# Designing an antibody Fv against UPF0125 protein GCN78_16645

The target is UPF0125 protein GCN78_16645 from Pseudomonadota: MAEADIAVQVCYALPDSAFLRSLHVPAGTTIEQAVAQSGLLQAVPGIDLAVNMVGIYGKRKPLDTVLRQHDRVEVYRPLQADPKEARRRRASGKPAKG

The starting Fv, numbered sequentially along each chain: VH: EVQLVQSGAEVKKPGSSVKVSCKASGGERNNPNISWVRQAPGQGLEWMGVIATMFGMTNYAQKFQGRVTITADESTSTAYMELSSLRSEDTAVYYCARADFLGSPHALKYWGQGTLVTVSS VL: NFMLTQPHSVSESPGKTVTISCTRSSGDIDYYYVQWYQQRPGSAPTTVIYENDKRPSGVPDRFSGSIDSSSNSASLTISGLKTEDEADYYCQSFDGTYPEHVFGGGTKLTVL

Computed backbone of the complex, before any changes:
């Protein structure tokens, strides 16, 4: 007999849109498993769960967090310096001749 | 230096609707969730809902589901909250609040001045 | 739904320390972040703690937040009390069941 399924969502913010998927997964499913099943990693190949933080309704969580009914898994963009800060860092660290 | 400026006080009859605006000024447009919170006279704070522009979603408190609509117009940096089928118990100050802490999409940082909505016959 | 229960009022003398509790009736206090808001009479709320224990810029370090998983509660601690700290204080967390944000009932702090 199958374990009871839970309803969860996986989302990721894109520049002008969002990836959002609703899933029914077995009780005991983790964040990492739900992300893998959602198709997110195929839709956004640049995501690396070793780098991208994840969370549930705004609170950051380990990848092995067991999901609860109605959880929304949020995959966050990497923490980046703003574009001006990134440009300044590149300019200061770049060797001669540019 | 972000300021949230709300529309002025309103007096409404039972059964009508109200739409309160919340315009952001002085800030960046790299934009965060806008929540609506109300406070009846002498009472505590009550969360009504949020528009999460990052995820293209709205989410409403169960109590207000079906009566509240939250929208945003990014071209004018203005959010709106509309509450329908008004009753006298909807008399309250309505606040908008902006989540603007990095990596904390539900922690409210900036609050509007509040809009008093009075529902009376 | 769950409730966040706060004492209705607390009082303490200037220079002393006060702790305001926020107890979650069901579900785990540490599954979601807790925020704390200050509201002076006639004013909009302002944020004094977010993500359990972080202070926004401009909030004095005498404000601190903590979580106690064993009592399923959050606490706001204000040390070195000043008369300007007299206000209502609200905790806030999240209910994943519906999903929605929930405020505590509020605590009136009086500085005597």

All structures here are computed, so every binding outcome is a prediction rather than a measurement.

## Variant 1

Q: What does heavy-chain H106T with light-chain Y33D do to the starting design?

A: It brings a large predicted loss. Originally, heavy-chain H106 rests against target Y57, while light-chain Y33 covers target G58 and K59 and hydrogen-bonds to R60. Without both rings, the Fv cannot be placed reliably.

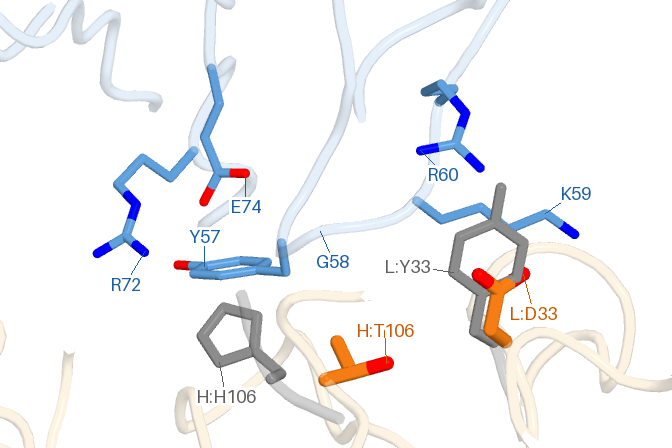
Light-chain Y33D and heavy-chain H106T are overlaid on the earlier pose near target Y57 and R60, with old side chains gray, new ones orange and target residues blue. These views use one predicted model apiece and draw its polar contacts as dashes; a bond that most other predictions lack is treated as absent in the text.

## Variant 2

Q: What if light-chain Y33D accompanies heavy-chain N31H instead?

A: Binding is again predicted to suffer greatly, with no dependable pose. Heavy-chain N31 has no lasting contact to lose, so suspicion falls on removing the tyrosine from this version of the interface.

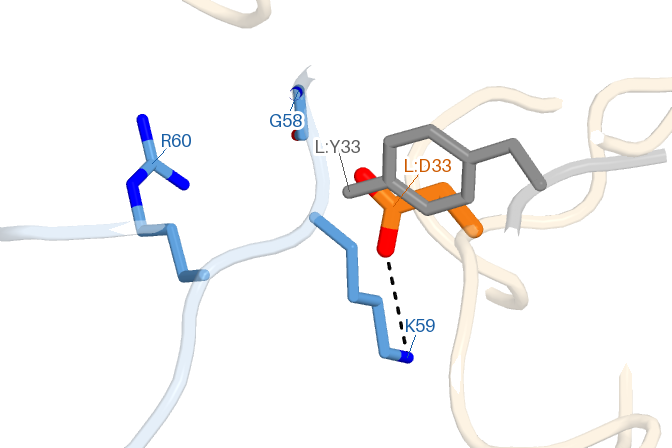
Light-chain Y33D appears beside target G58, K59 and R60.

## Variant 3

Q: How does heavy-chain H106T fare with light-chain Y32H/G96S/T97S?

A: It is inferior by the score. Light-chain H32 and S96 settle against target Y57, but heavy-chain residue 106 leaves it. Hydrogen bonds from heavy-chain G103 and light-chain Y33 to target R60 also disappear, perhaps outweighing the new packing.

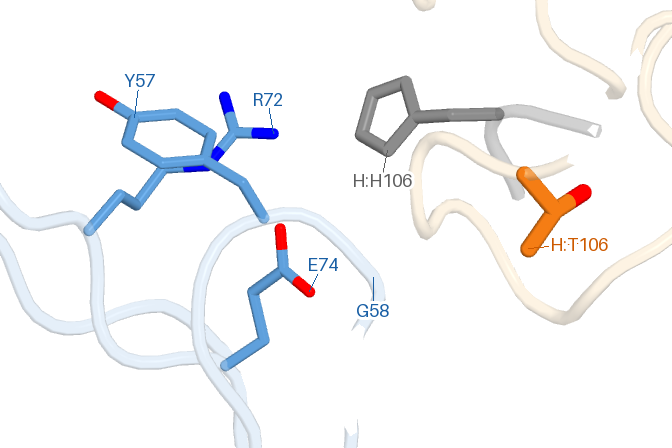
Heavy-chain H106T is shown with target Y57, G58 and E74.

## Variant 4

Q: What follows from heavy-chain G103Y with light-chain D30E/Y32I/K54E?

A: A large predicted loss follows. Light-chain K54E removes a positive charge near target R60, but heavy-chain G103, whose backbone bonds to that arginine, becomes bulky. With no trustworthy pose, the cause stays unresolved.

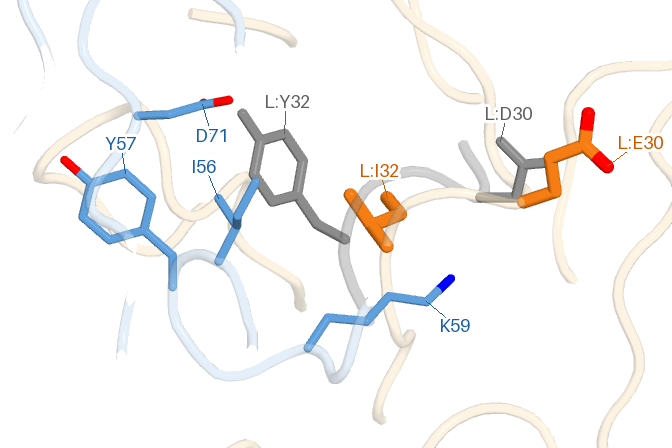
Light-chain D30E/Y32I is overlaid on the earlier pose near target Y57 and K59.

## Variant 5

Q: How does heavy-chain F55I/P105L with light-chain Y31V/N52Q compare?

A: It is far inferior by the score, and its placement is uncertain. Light-chain Y31 lies against target I56, K61 and R68 and hydrogen-bonds to D71. Valine lacks its reach and hydroxyl, though removing the heavy-chain F55 ring from target C11–A13 could also matter.

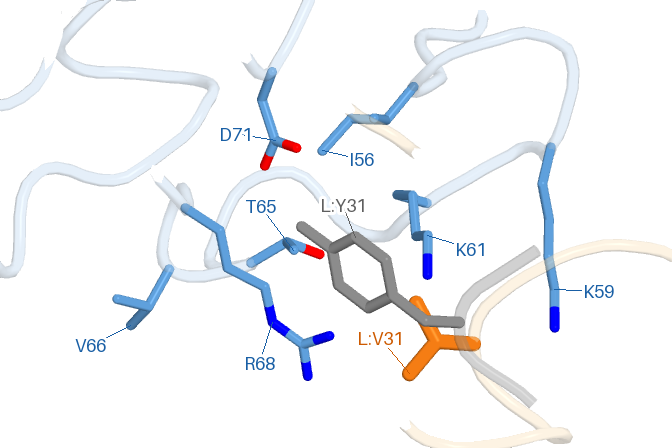
Light-chain Y31V is overlaid on the earlier pose among target I56, K61, R68 and D71.

## Variant 6

Q: What is the effect of heavy-chain M54L/F55L/M57E/G103L?

A: It is predicted to improve binding and replaces the start as the working design. The pose shifts, bringing heavy-chain L54 to target D16 and heavy-chain L55 to target A18. Heavy-chain E57 forms a salt bridge with target R72, where methionine offered only packing, while heavy-chain L103 finds no regular partner. No mutation can be credited alone.

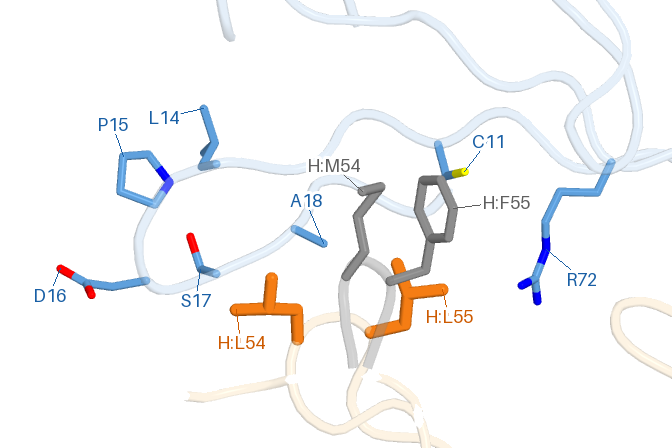
Heavy-chain M54L/F55L appears with target D16, S17 and A18.

## Variant 7

Q: What does heavy-chain R29S/N31H do?

A: Predicted binding is essentially unchanged, so the working design stays. Neither original residue holds the target. Heavy-chain H31 adds a hydrogen bond to target D16, which may merely replace one to water.

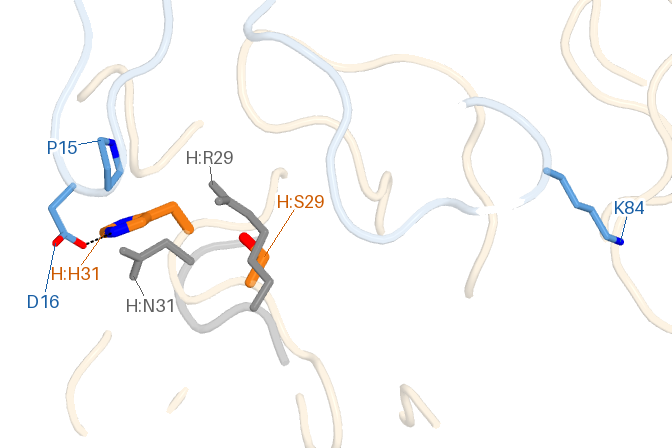
Heavy-chain R29S/N31H is shown with target P15 and D16.

## Variant 8

Q: How does heavy-chain L102T/H106T fare with light-chain Y31W/G96S?

A: The set is predicted to impair binding. In a shifted pose, light-chain W31 retains target I56, K61 and R68 but loses tyrosine's hydrogen bond to D71. Heavy-chain T106 gives up histidine's bond to target E74. Added light-chain packing on target Y57 apparently cannot compensate.

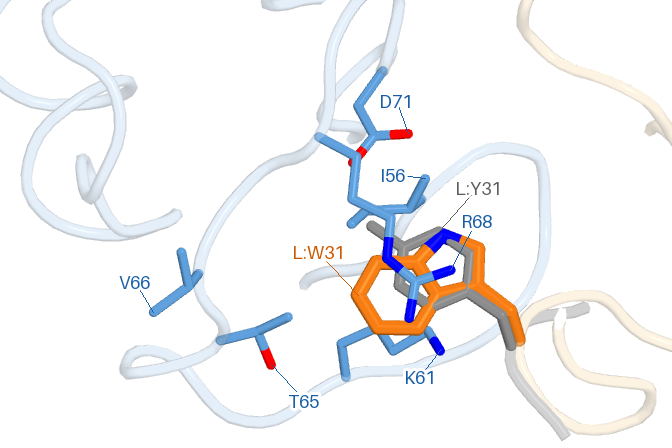
Light-chain Y31W sits among target I56, K61, R68 and D71.

## Variant 9

Q: What comes of heavy-chain R29S/F101N/H106T with light-chain Y32F?

A: A predicted gain makes this the working design. Heavy-chain residue 101 leaves target A13, and heavy-chain T106 meets target G58. As the pose adjusts, heavy-chain L103 settles onto target C11, Y12 and A13, while light-chain F32 keeps a ring against target Y57. Smaller neighbours may give the leucine room to reach the strand.

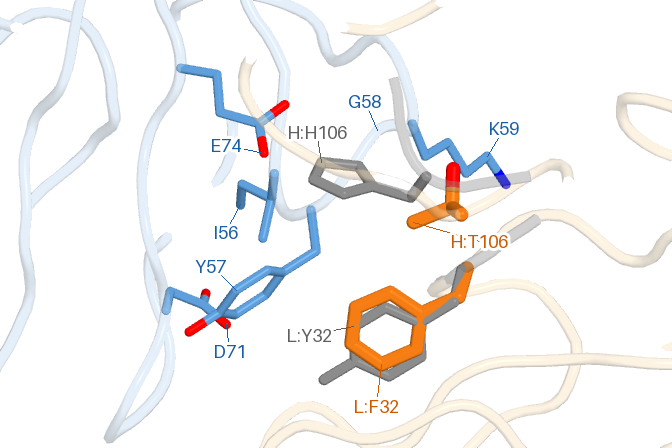
Heavy-chain H106T and light-chain Y32F appear with target Y57, G58 and E74.

## Variant 10

Q: What happens with heavy-chain L55W and light-chain T97N?

A: The predicted loss is large. Tryptophan still meets target A18, but the pose moves and heavy-chain L54 leaves target D16. Light-chain N97 only grazes target H70, where threonine rested. The bulky indole may displace its loop, though the mutations are not tested separately.

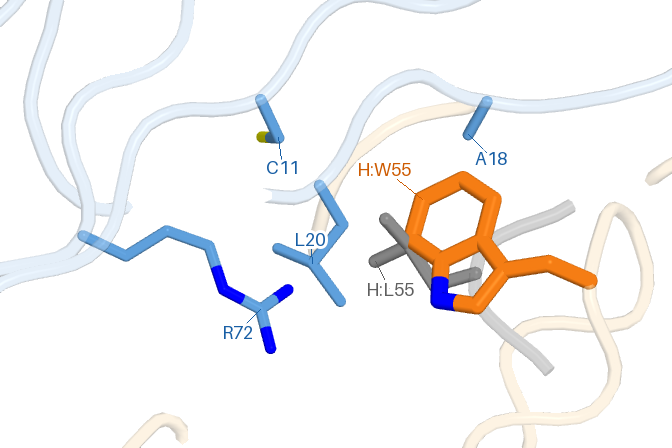
Heavy-chain L55W is shown near target A18 and L20.

## Variant 11

Q: How does heavy-chain E57T with light-chain F32N/G96T/H101T compare?

A: It is about level by the score and is not kept. The salt bridge to target R72 goes, but the heavy-chain L103 backbone bonds to that residue. Light-chain T96 meets target Y57 as light-chain residue 32 withdraws. These exchanges plausibly cancel.

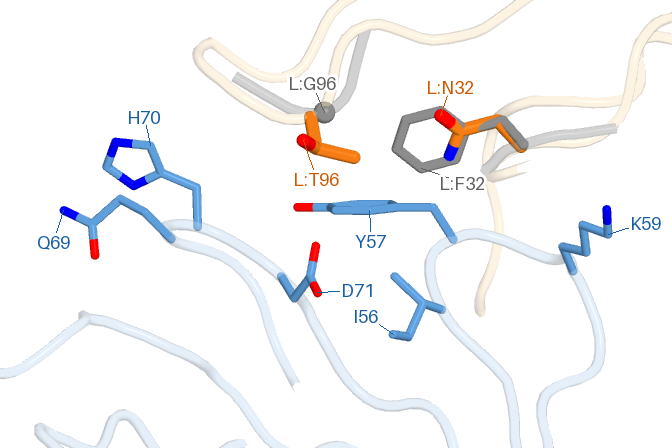
Light-chain F32N/G96T appears with target Y57, K59 and H70.

## Variant 12

Q: What does light-chain Y33D/N52D do?

A: The pair is predicted to improve binding and joins the working design. Both aspartates form salt bridges with target K59, which tyrosine only lay against and asparagine hardly reached. Target R60 loses both its bridge to light-chain E51 and its repulsive neighbour, light-chain K54. Unlike in variants 1 and 2, Y33D has a second acid nearby and a remodelled interface; either could explain the reversal.

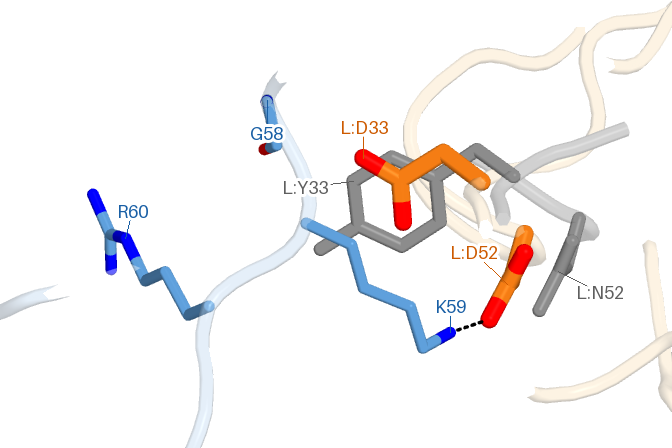
Light-chain Y33D/N52D is shown beside target G58, K59 and R60.

## Variant 13

Q: What follows from heavy-chain G26K/S104M with light-chain Y31D/D33E?

A: Predicted binding falls sharply, and no reliable pose emerges. Light-chain Y31D replaces a well-packed ring with an acid near target D71, inviting repulsion. Heavy-chain S104M removes a hydroxyl bonded to the target Y57 backbone. Either could contribute, as could lengthening the acid facing target K59.

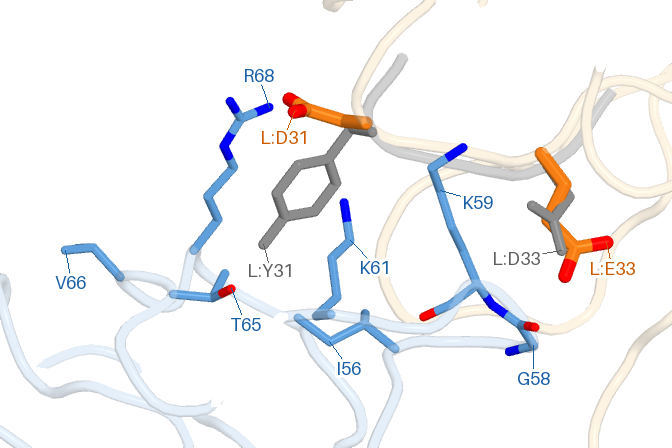
Light-chain Y31D/D33E is overlaid on the earlier pose near target K59, K61 and R68.

## Variant 14

Q: What is the effect of heavy-chain G26D/E28D?

A: The score hardly moves, and the working design stands. Neither position engages the target consistently before or after, which probably explains the tolerance.

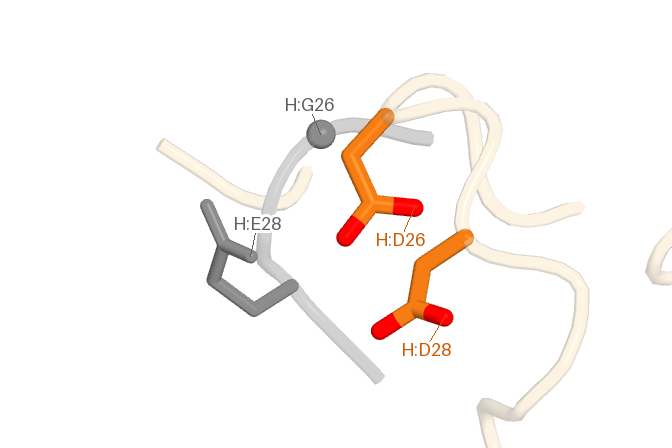
Heavy-chain G26D/E28D is shown with the old binder overlaid on the new pose and no target residue near enough to draw.

## Variant 15

Q: How does heavy-chain L54N fare with light-chain F94H?

A: It is far inferior by the score and cannot be positioned with confidence. Heavy-chain L54 lies along target A13, D16 and S17, and light-chain F94 leans on target Y57. Both replacements are more polar, suggesting that at least one site prefers hydrophobic packing.

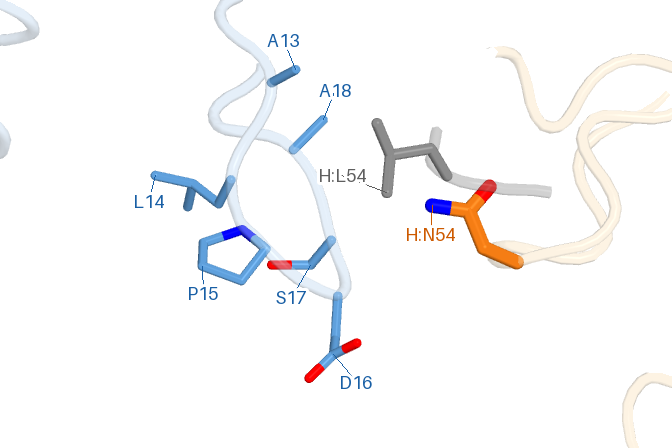
Heavy-chain L54N is overlaid on the earlier pose beside target A13 through A18.

## Variant 16

Q: What comes of heavy-chain G26D with light-chain Y31E/F32I/T97L?

A: These mutations are predicted to impair binding severely, leaving the pose uncertain. Heavy-chain G26D is tolerated in variant 14, which points toward the light chain. There, the rings facing target D71 and Y57 both go, and glutamate may repel D71.

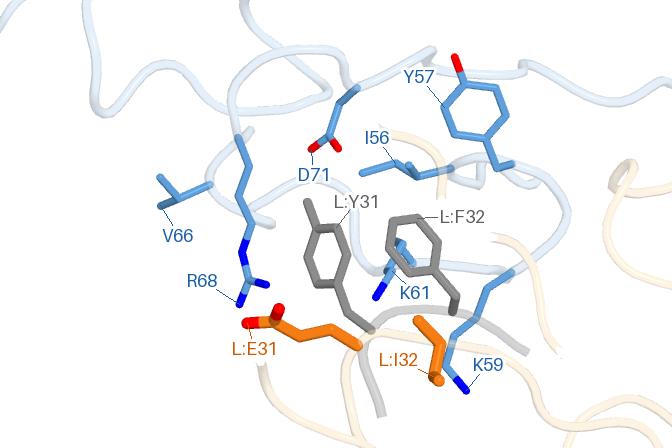
Light-chain Y31E/F32I is overlaid on the earlier pose near target Y57, R68 and D71.

## Variant 17

Q: What happens with heavy-chain L103G and light-chain F32H/D33Y/G96S?

A: The result is a predicted loss. Glycine has no side chain to replace leucine against target C11–A13, E74 and Y76. Light-chain Y33 covers target G58 and K59 but cannot keep the salt bridge. Both deficits may contribute.

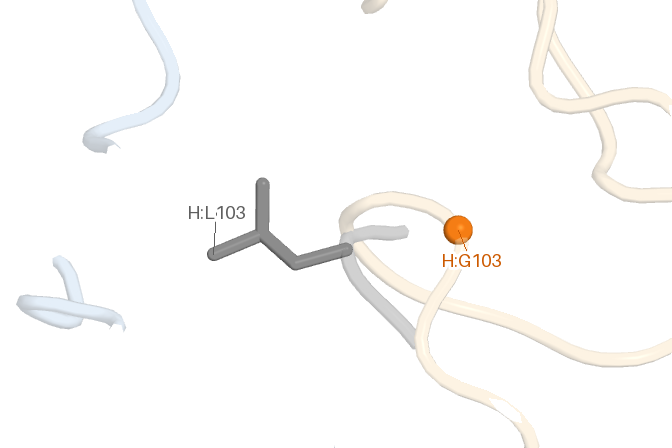
Heavy-chain L103G is shown with the old binder overlaid on the new pose and no target residue within drawing range.

## Variant 18

Q: How does heavy-chain E28S/L103F with light-chain D33Y/T97S compare?

A: It is inferior by the score. Phenylalanine retains target C11–A13 and E74 but misses Y76, and heavy-chain L54 and L55 lose their hold on target A18. Light-chain Y33 trades the bridge to target K59 for a hydrogen bond to R60. The blame cannot be apportioned.

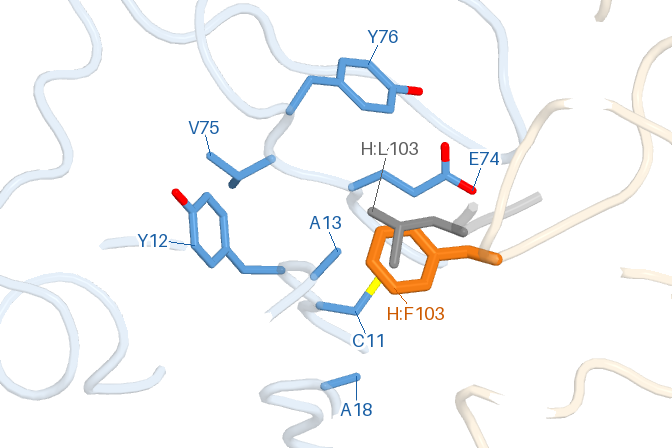
Heavy-chain L103F appears with target C11, Y12, A13, E74 and Y76.

## The resulting design

Variant 12 is the best overall, with a large predicted gain over the start. It carries heavy-chain R29S/M54L/F55L/M57E/F101N/G103L/H106T and light-chain Y32F/Y33D/N52D.

Its sequence: VH: EVQLVQSGAEVKKPGSSVKVSCKASGGESNNPNISWVRQAPGQGLEWMGVIATLLGETNYAQKFQGRVTITADESTSTAYMELSSLRSEDTAVYYCARADNLLSPTALKYWGQGTLVTVSS VL: NFMLTQPHSVSESPGKTVTISCTRSSGDIDYFDVQWYQQRPGSAPTTVIYEDDKRPSGVPDRFSGSIDSSSNSASLTISGLKTEDEADYYCQSFDGTYPEHVFGGGTKLTVL

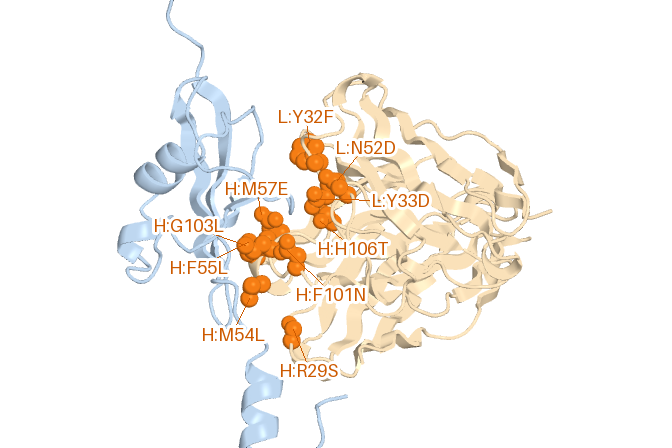
The final complex shows the target in pale blue, the binder in pale orange and side chains changed from the start as orange spheres.

## What this target wants

On the heavy chain, the predictions favor medium-sized hydrophobic residues: L54 and L55 along target A13–A18, and L103 against target C11–A13, E74 and Y76. Small heavy-chain S104 and T106 join light-chain F32, F94 and P99 around target Y57.

They also favor keeping light-chain Y31, which packs among target I56, K61 and R68 and hydrogen-bonds to D71. Every variant replacing it scores lower, although each carries other mutations.

Acids suit the target's basic residues in the modelled complex: light-chain D33 and D52 face target K59, and light-chain D28 faces target R68. The bridge from heavy-chain E57 to target R72 appears replaceable.

Judging from combined mutations, the predictions discourage asparagine at heavy-chain 54, tryptophan at 55, and glycine or phenylalanine at 103 once leucine is seated. They also caution against transplanting light-chain D33 without the surroundings that accompany its gain.